A glutamate lies among small and nonpolar side chains on the strands of the target, a PaaI family thioesterase from Eubacteriales. A nanobody (VHH) of 117 residues is modelled against these strands and the loops beside them. All structures and outcomes here are computed: each comparison rests on a predicted complex, and none on an experiment.

Target sequence, possibly one domain of the protein: MGDALVYLRNRQENGGYNGMHGLHVAAVGEGYAEVLLPASEKILNPLGDVHGGAIYTLCDVAAGTAAASRGRVGVTLSANVNYLRPGRAGEALTAVTKEIKHGRQTAVYEVEVTQGARAIASAVFTMFYVDRELKTLP

Starting nanobody: QVQLQESGGGLVQAGGSLRLSCKASGITGIVNFMTWYRQAPGKERELVALILVDGFRDTVDSVKGRFTISRDNVQNTVYLEMNNLKPEDTAVYYCNARPLYSRESYWGQGTQVTVSS

Predicted complex (target, then binder):
Amino acid sequence: MGDALVYLRNRQENGGYNGMHGLHVAAVGEGYAEVLLPASEKILNPLGDVHGGAIYTLCDVAAGTAAASRGRVGVTLSANVNYLRPGRAGEALTAVTKEIKHGRQTAVYEVEVTQGARAIASAVFTMFYVDRELKTLP
Amino acid sequence: QVQLQESGGGLVQAGGSLRLSCKASGITGIVNFMTWYRQAPGKERELVALILVDGFRDTVDSVKGRFTISRDNVQNTVYLEMNNLKPEDTAVYYCNARPLYSRESYWGQGTQVTVSS
Repeated sequence: MGDALVYLRNRQENGGYNGMHGLHVAAVGEGYAEVLLPASEKILNPLGDVHGGAIYTLCDVAAGTAAASRGRVGVTLSANVNYLRPGRAGEALTAVTKEIKHGRQTAVYEVEVTQGARAIASAVFTMFYVDRELKTLP
Repeated sequence: QVQLQESGGGLVQAGGSLRLSCKASGITGIVNFMTWYRQAPGKERELVALILVDGFRDTVDSVKGRFTISRDNVQNTVYLEMNNLKPEDTAVYYCNARPLYSRESYWGQGTQVTVSS
């Protein structure tokens, strides 16, 4: 898992759309991920709050990373995100996962997004395992 | 019992410098996030800088280039070097620590920084 873990972190932080957001994978465990979305002007909505799409991406990367930590390639099958408070500009957001289920073909994760003590979003992601090895992803 | 103790605050003239420190004790396991927040009178608490046990750090734009966060992982102590201080930096500065693999974080009691013009 050492080389695969380094590969996973690098891939999740720098891969395509994720790299546009500046996400940092702060921790990875068995079925567990913590991901940080640093403050930037480019993730704000027209009102000056953190864009709901950026928050979704943070949740998606967190759930996807948690699923991948089990050594399998997971893609998002479905997700529900509840936006509880506007994300404050100028402050980083942190996503933390909880594995609800790790099944044969699917895994389910709760994702909690916070700024300090403020709850920003709460999500449930269902990940579907595809038949690929982690190392073969581009 | 988890305790966070901030120190290093005080009164300083504009353009001056201060070094804040915060020692976290009583936390089982690794402290992943150590973060400085500040709260000016009548305003919400806002992020200043954060640092992770892996060395990743981020600083809010308004203090970038003036404030530097660092930590001692052995002593579980986080530092905030504050240079070229401005009256706008006047606030109570709070330390926050979150253990690895935990959704729970802990707050210090705060240290006052006052920058006179």

Numbering is sequential along each chain and follows no antibody scheme. Each variant is made from the current lead, initially the starting nanobody, and is compared with it.

D58L changes the binder's CDR2, where Asp58 only brushes target Pro38 and Ala39. When this variant is assessed, it is predicted to outperform the starting design. Leu58 packs against target Leu36 and Pro38, and this nonpolar patch probably suits a hydrocarbon side chain better than a carboxylate, which is costly to strip of water. D58L is carried forward.

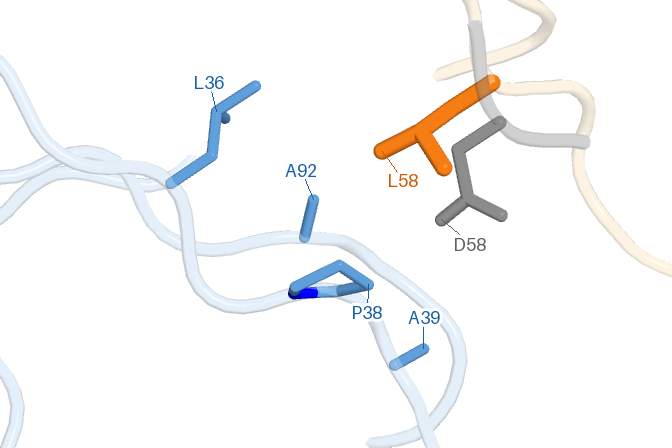
D58L near target Leu36, Pro38, Ala39 and Ala92, with the old side chain in gray, the new one in orange and target residues in blue. Only one of the repeated predictions is pictured each time, with dashes for its possible hydrogen bonds; the text follows the consensus of the predictions, so the two can differ.

R103N replaces a CDR3 arginine that lies against target Val96, Lys98 and Glu112 and forms salt bridges with Glu110 and Glu112. The predicted effect on affinity is detrimental. Asn103 scarcely reaches Glu112, and binder Asn32 loses its hydrogen bond to the backbone of target Ala26. A short, neutral amide apparently cannot replace the reach and charge of arginine, which is retained.

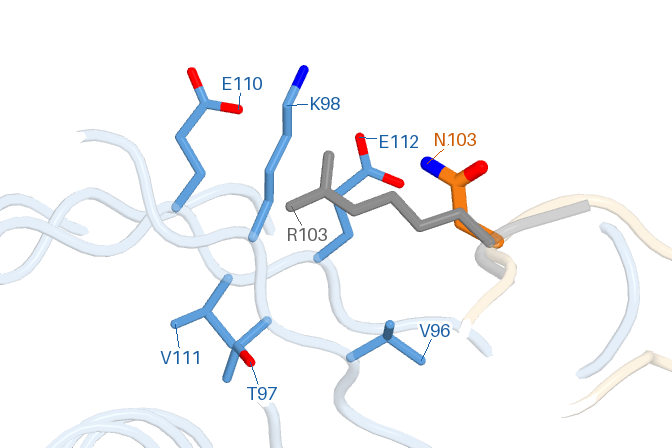
R103N beside target Val96, Lys98, Glu110 and Glu112.

N32Y alters a CDR1 asparagine that hydrogen-bonds to target Glu34 and the Ala26 backbone. In the model, the variant behaves as a severely compromised binder. It cannot be placed on the target with confidence, so its contacts are unknown. A plausible explanation is that the ring is too bulky for a position where a compact amide meets the strand. Asn32 stays.

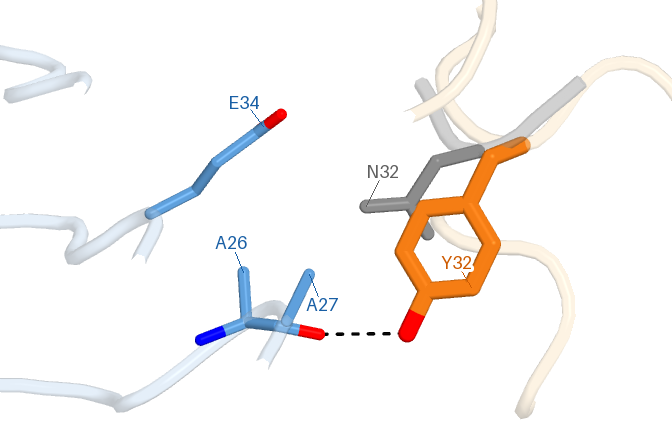
N32Y with target Ala26, Ala27 and Glu34.

L52F enlarges the CDR2 leucine that rests on target Ala26. On assessment, the binder is expected to underperform the current lead by a wide margin. No reliable complex emerges. Both side chains are hydrophobic, which suggests a problem of size or shape, with a rigid ring fitting poorly over the alanine. The edit is dropped.

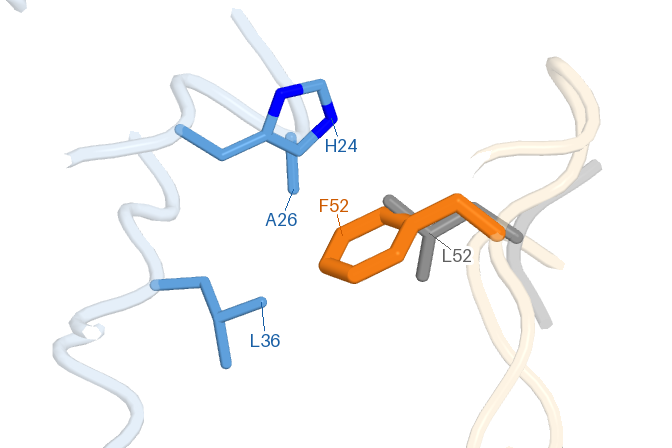
L52F with target His24, Ala26 and Leu36.

F56S removes the CDR2 ring that packs against target His24 and Leu36. The computed effect on affinity is strongly detrimental. The position of the binder becomes uncertain, probably because serine is too small and polar to cover the surface that phenylalanine buries. The current lead is unchanged.

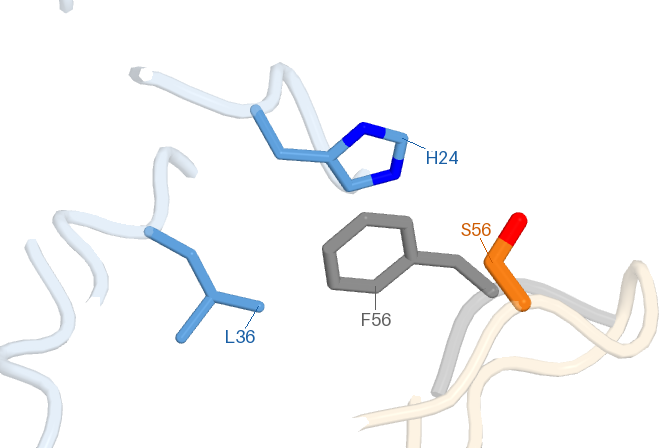
F56S, laid onto the earlier design's pose, with target His24 and Leu36.

Y101Q concerns a CDR3 tyrosine that packs on target Gly29 and Tyr32 and makes a backbone hydrogen bond to Glu34. The variant is predicted to behave much like the current lead. Gln101 still lies against Tyr32 and has backbone hydrogen bonds to both Tyr32 and Glu34. Elsewhere, binder Asn32 and Ser102 lose their bonds to target Ala26 and Tyr32, respectively. Main-chain bonding needs no ring, which may explain the tolerance. With no clear gain, Tyr101 is kept.

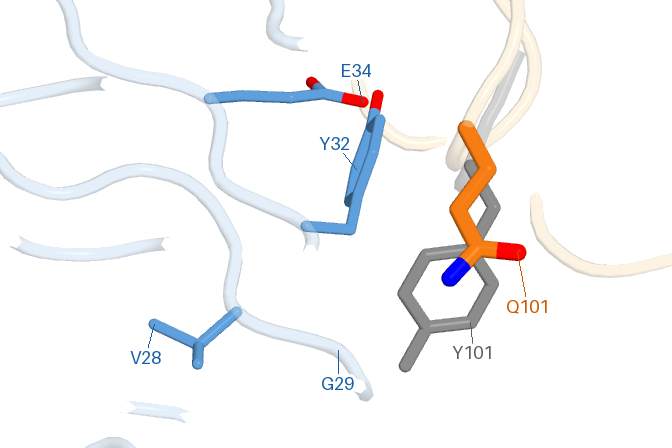
Y101Q with target Val28, Gly29, Tyr32 and Glu34.

F56W places a larger ring at the binder position where phenylalanine covers target His24 and Leu36. Once assessed, this binder is predicted to outperform the current lead. Trp56 has the same two partners, so no new contact accounts for the gain. The broader indole may cover them more fully, a reading consistent with the poor showing of serine. F56W joins D58L in the current lead.

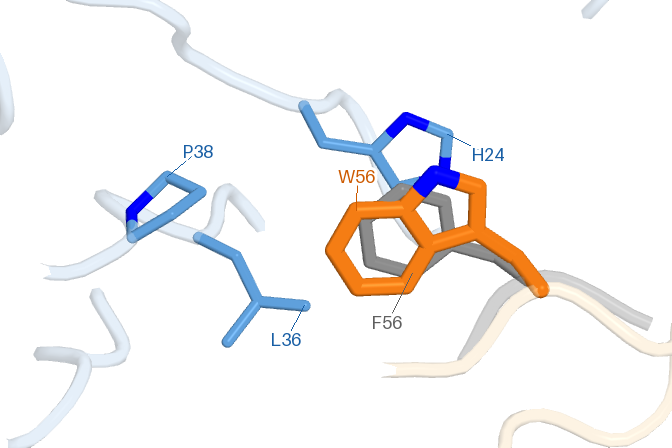
F56W with target His24, Leu36 and Pro38.

V31I lengthens a CDR1 valine that has no stable contact with the target. No effect on affinity is expected from the model. Ile31 also stays clear of the target, so its extra carbon presumably has nothing to pack against. Val31 remains.

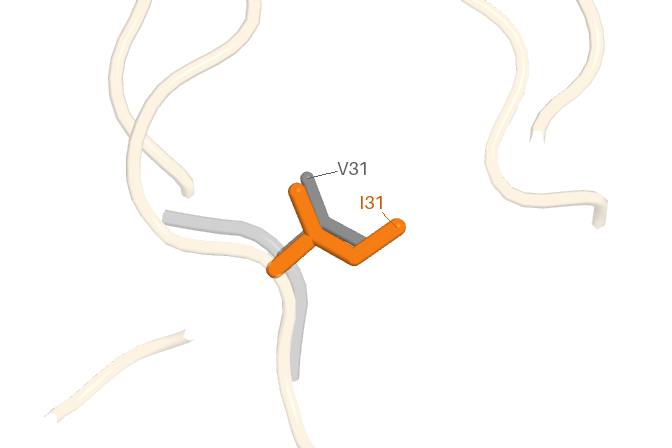
V31I, with no target residue close enough to be drawn.

R98Y exchanges a CDR3 arginine that merely grazes target Val96 in the current lead, although it pairs with Glu34 in the starting model. The variant is modelled as a greatly compromised binder, and no trustworthy pose is obtained. The faint Val96 contact does not explain so large a change. Loss of a positive charge near Glu34 could contribute, as could the bulk of the ring. Arg98 is retained.

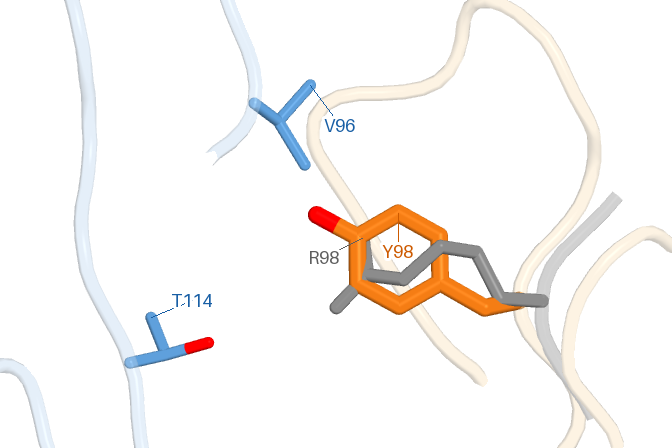
R98Y with target Val96 and Thr114.

D54E+W56N changes two CDR2 residues: Asp54, which forms a salt bridge with Arg9 on a target helix, and Trp56, which packs on target His24 and Leu36. Assessed together, the edits give a binder predicted to fall far below the current lead. Its placement is too uncertain to yield contacts. Losing the ring at position 56 would fit the serine result, but the longer acid at position 54 may also disturb the salt bridge, and the two effects cannot be separated. Neither edit is kept.

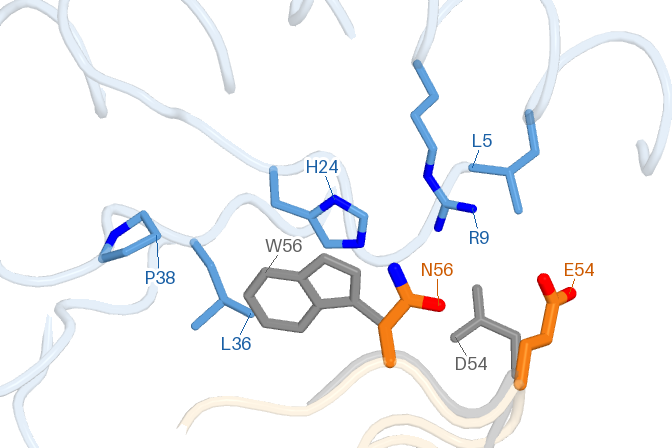
D54E+W56N, laid onto the earlier design's pose, with target Arg9, His24, Leu36 and Pro38.

L58R puts a positive charge in place of binder Leu58, which in the current lead has only a glancing contact with target Ala92. The predicted effect on affinity is markedly detrimental. Arg58 just reaches target Pro38, and binder Arg45 loses its backbone hydrogen bond to target Arg88. New contacts from binder Trp56 to target Pro38 and from binder Tyr101 to the target Val28 backbone evidently do not compensate. Since leucine is favored over both aspartate and arginine, this nonpolar edge seems to disfavor charge of either sign. Leu58 stays.

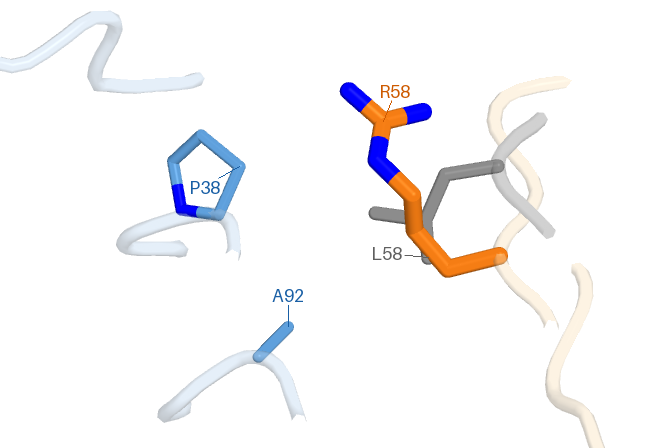
L58R with target Pro38 and Ala92.

F33N+L50I edits CDR1 and CDR2 together. Binder Phe33 packs on target Ala26, Leu36 and Thr94, and binder Leu50 on Leu36. In the prediction, the variant behaves as a greatly improved binder. Asn33 hydrogen-bonds to target Glu34, while Ile50 only skims Ala92. Binder Leu47, Trp56 and Arg98 gain packing on target Ala92, Pro38 and Val96, respectively. Meanwhile binder Asn32 and Tyr101 lose their hydrogen bonds to Glu34, and binder Arg103 no longer packs on target Glu112.

These scattered changes suggest that the nanobody settles slightly differently, perhaps because a ring is removed and Glu34 acquires a new partner. Neither edit is tested alone, so the gain belongs to the pair, and both enter the current lead.

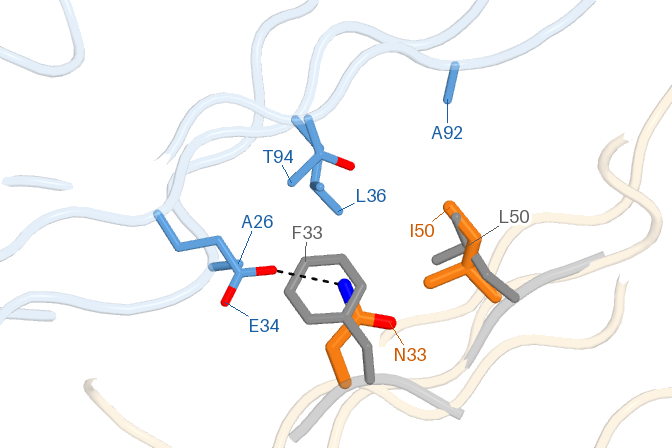
F33N+L50I with target Ala26, Glu34, Leu36, Ala92 and Thr94.

N32F+L100I replaces binder Asn32, hydrogen-bonded to the target Ala26 backbone, and CDR3 Leu100, which packs on target Met1. When assessed, the binder is predicted to underperform the current lead substantially. Phe32 finds no lasting contact, and Ile100 packs on target Ala27 instead of Met1. Binder Trp56 and Trp107 lose their packing on target Pro38 and Ala117, respectively. The result agrees with N32Y in suggesting that a ring suits position 32 poorly, though L100I may share the responsibility. Both edits are discarded.

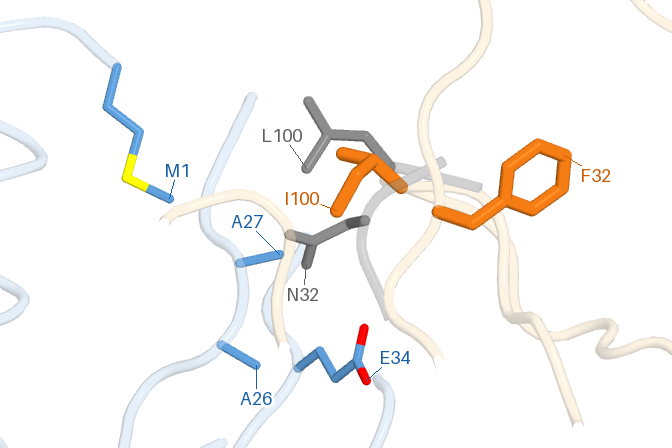
N32F+L100I with target Met1, Ala26, Ala27 and Glu34.

D54N neutralizes the binder aspartate that pairs with target Arg9, with little change in size. The expected effect on affinity is strongly detrimental. Asn54 makes only marginal contact with Arg9. Binder Tyr37 loses its hydrogen bond to the target Gly116 backbone, and binder Trp56 and Arg98 slip off target Pro38 and Val96, although binder Tyr101 gains packing on target Ala27. The charge pair probably helps hold the whole nanobody in position. Asp54 is kept.

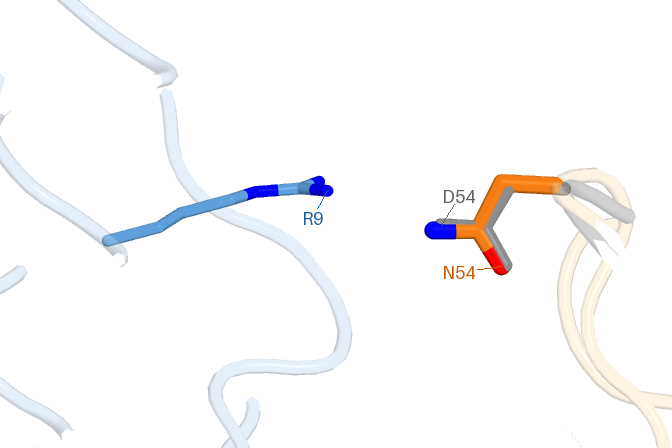
D54N with target Arg9.

R98S shortens binder Arg98, which in this lead forms a salt bridge with target Glu34 and packs on Val96. The variant is computed to behave as a much weaker binder. Ser98 has no persistent contact, and binder Trp56 and Trp107 lose their packing on target Pro38 and Ala117, while binder Arg103 regains a salt bridge with target Glu112. With both a large and a small neutral replacement faring badly, the position appears to need a long, positive side chain. Arg98 remains.

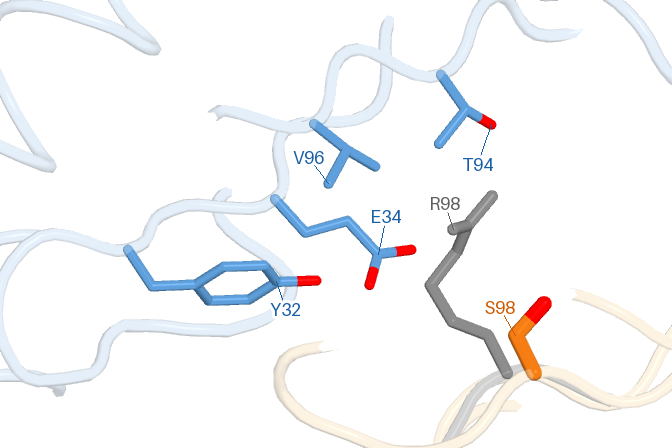
R98S with target Tyr32, Glu34, Thr94 and Val96.

L52I moves the branch point of the binder leucine that sits on target Ala26. Assessed against the current lead, the binder is predicted to perform about equally. Ile52 packs on Ala26 and also Leu36, while binder Asn32 and Arg103 regain polar contacts with target Glu34 and Glu112, respectively. These additions bring no clear benefit. Taken with L52F, the result suggests that the site accepts an aliphatic side chain of this size with either branching. Leu52 is retained.

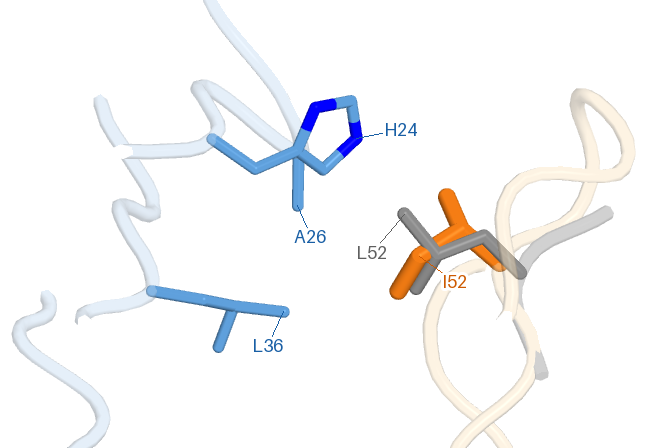
L52I with target His24, Ala26 and Leu36.

The best design overall carries F33N+L50I+F56W+D58L. It has a confidently modelled interface and is predicted to bind far better than the starting nanobody.

Final sequence: QVQLQESGGGLVQAGGSLRLSCKASGITGIVNNMTWYRQAPGKERELVAIILVDGWRLTVDSVKGRFTISRDNVQNTVYLEMNNLKPEDTAVYYCNARPLYSRESYWGQGTQVTVSS

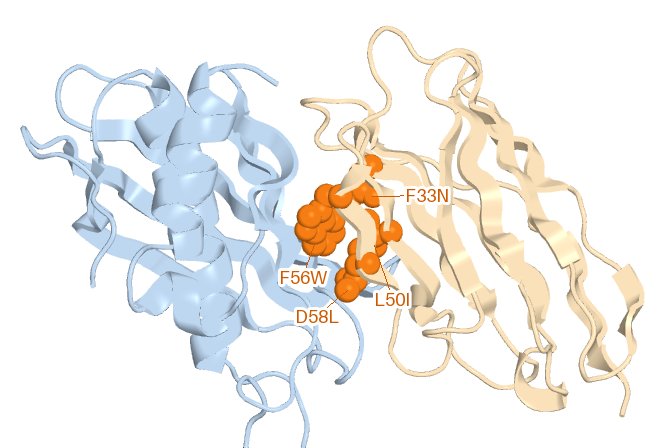
The whole final complex, with the target in pale blue, the binder in pale orange and the side chains that differ from the start as orange spheres.

Against this target, the predictions favor two charge pairs flanking a nonpolar patch: binder Asp54 with target Arg9, and binder Arg98 with target Glu34. The patch formed by target His24, Ala26, Leu36 and Pro38 calls for a large aromatic at binder position 56, preferably tryptophan, and leucine or isoleucine at 52, with leucine preferred to a charged residue nearby at 58. Compact amides suit CDR1, where Asn32 bonds to the target Ala26 backbone and Asn33 to Glu34, although Asn33 is supported only in combination with Ile50.

Arginine is favored over asparagine at binder position 103, but its contacts vary, and in the final model it lies near the like charge of target Lys98. Binder positions 31 and 101 tolerate the one substitution tried at each. Framework residues Tyr37, Glu44, Arg45, Leu47 and Trp107 extend the interface around target Arg88, Glu91 and Gly116 to Arg118, though no variant tests them. The predictions argue against rings at binder positions 32 and 52, small polar residues at 56, charge at 58, and neutral replacements at 54 or 98.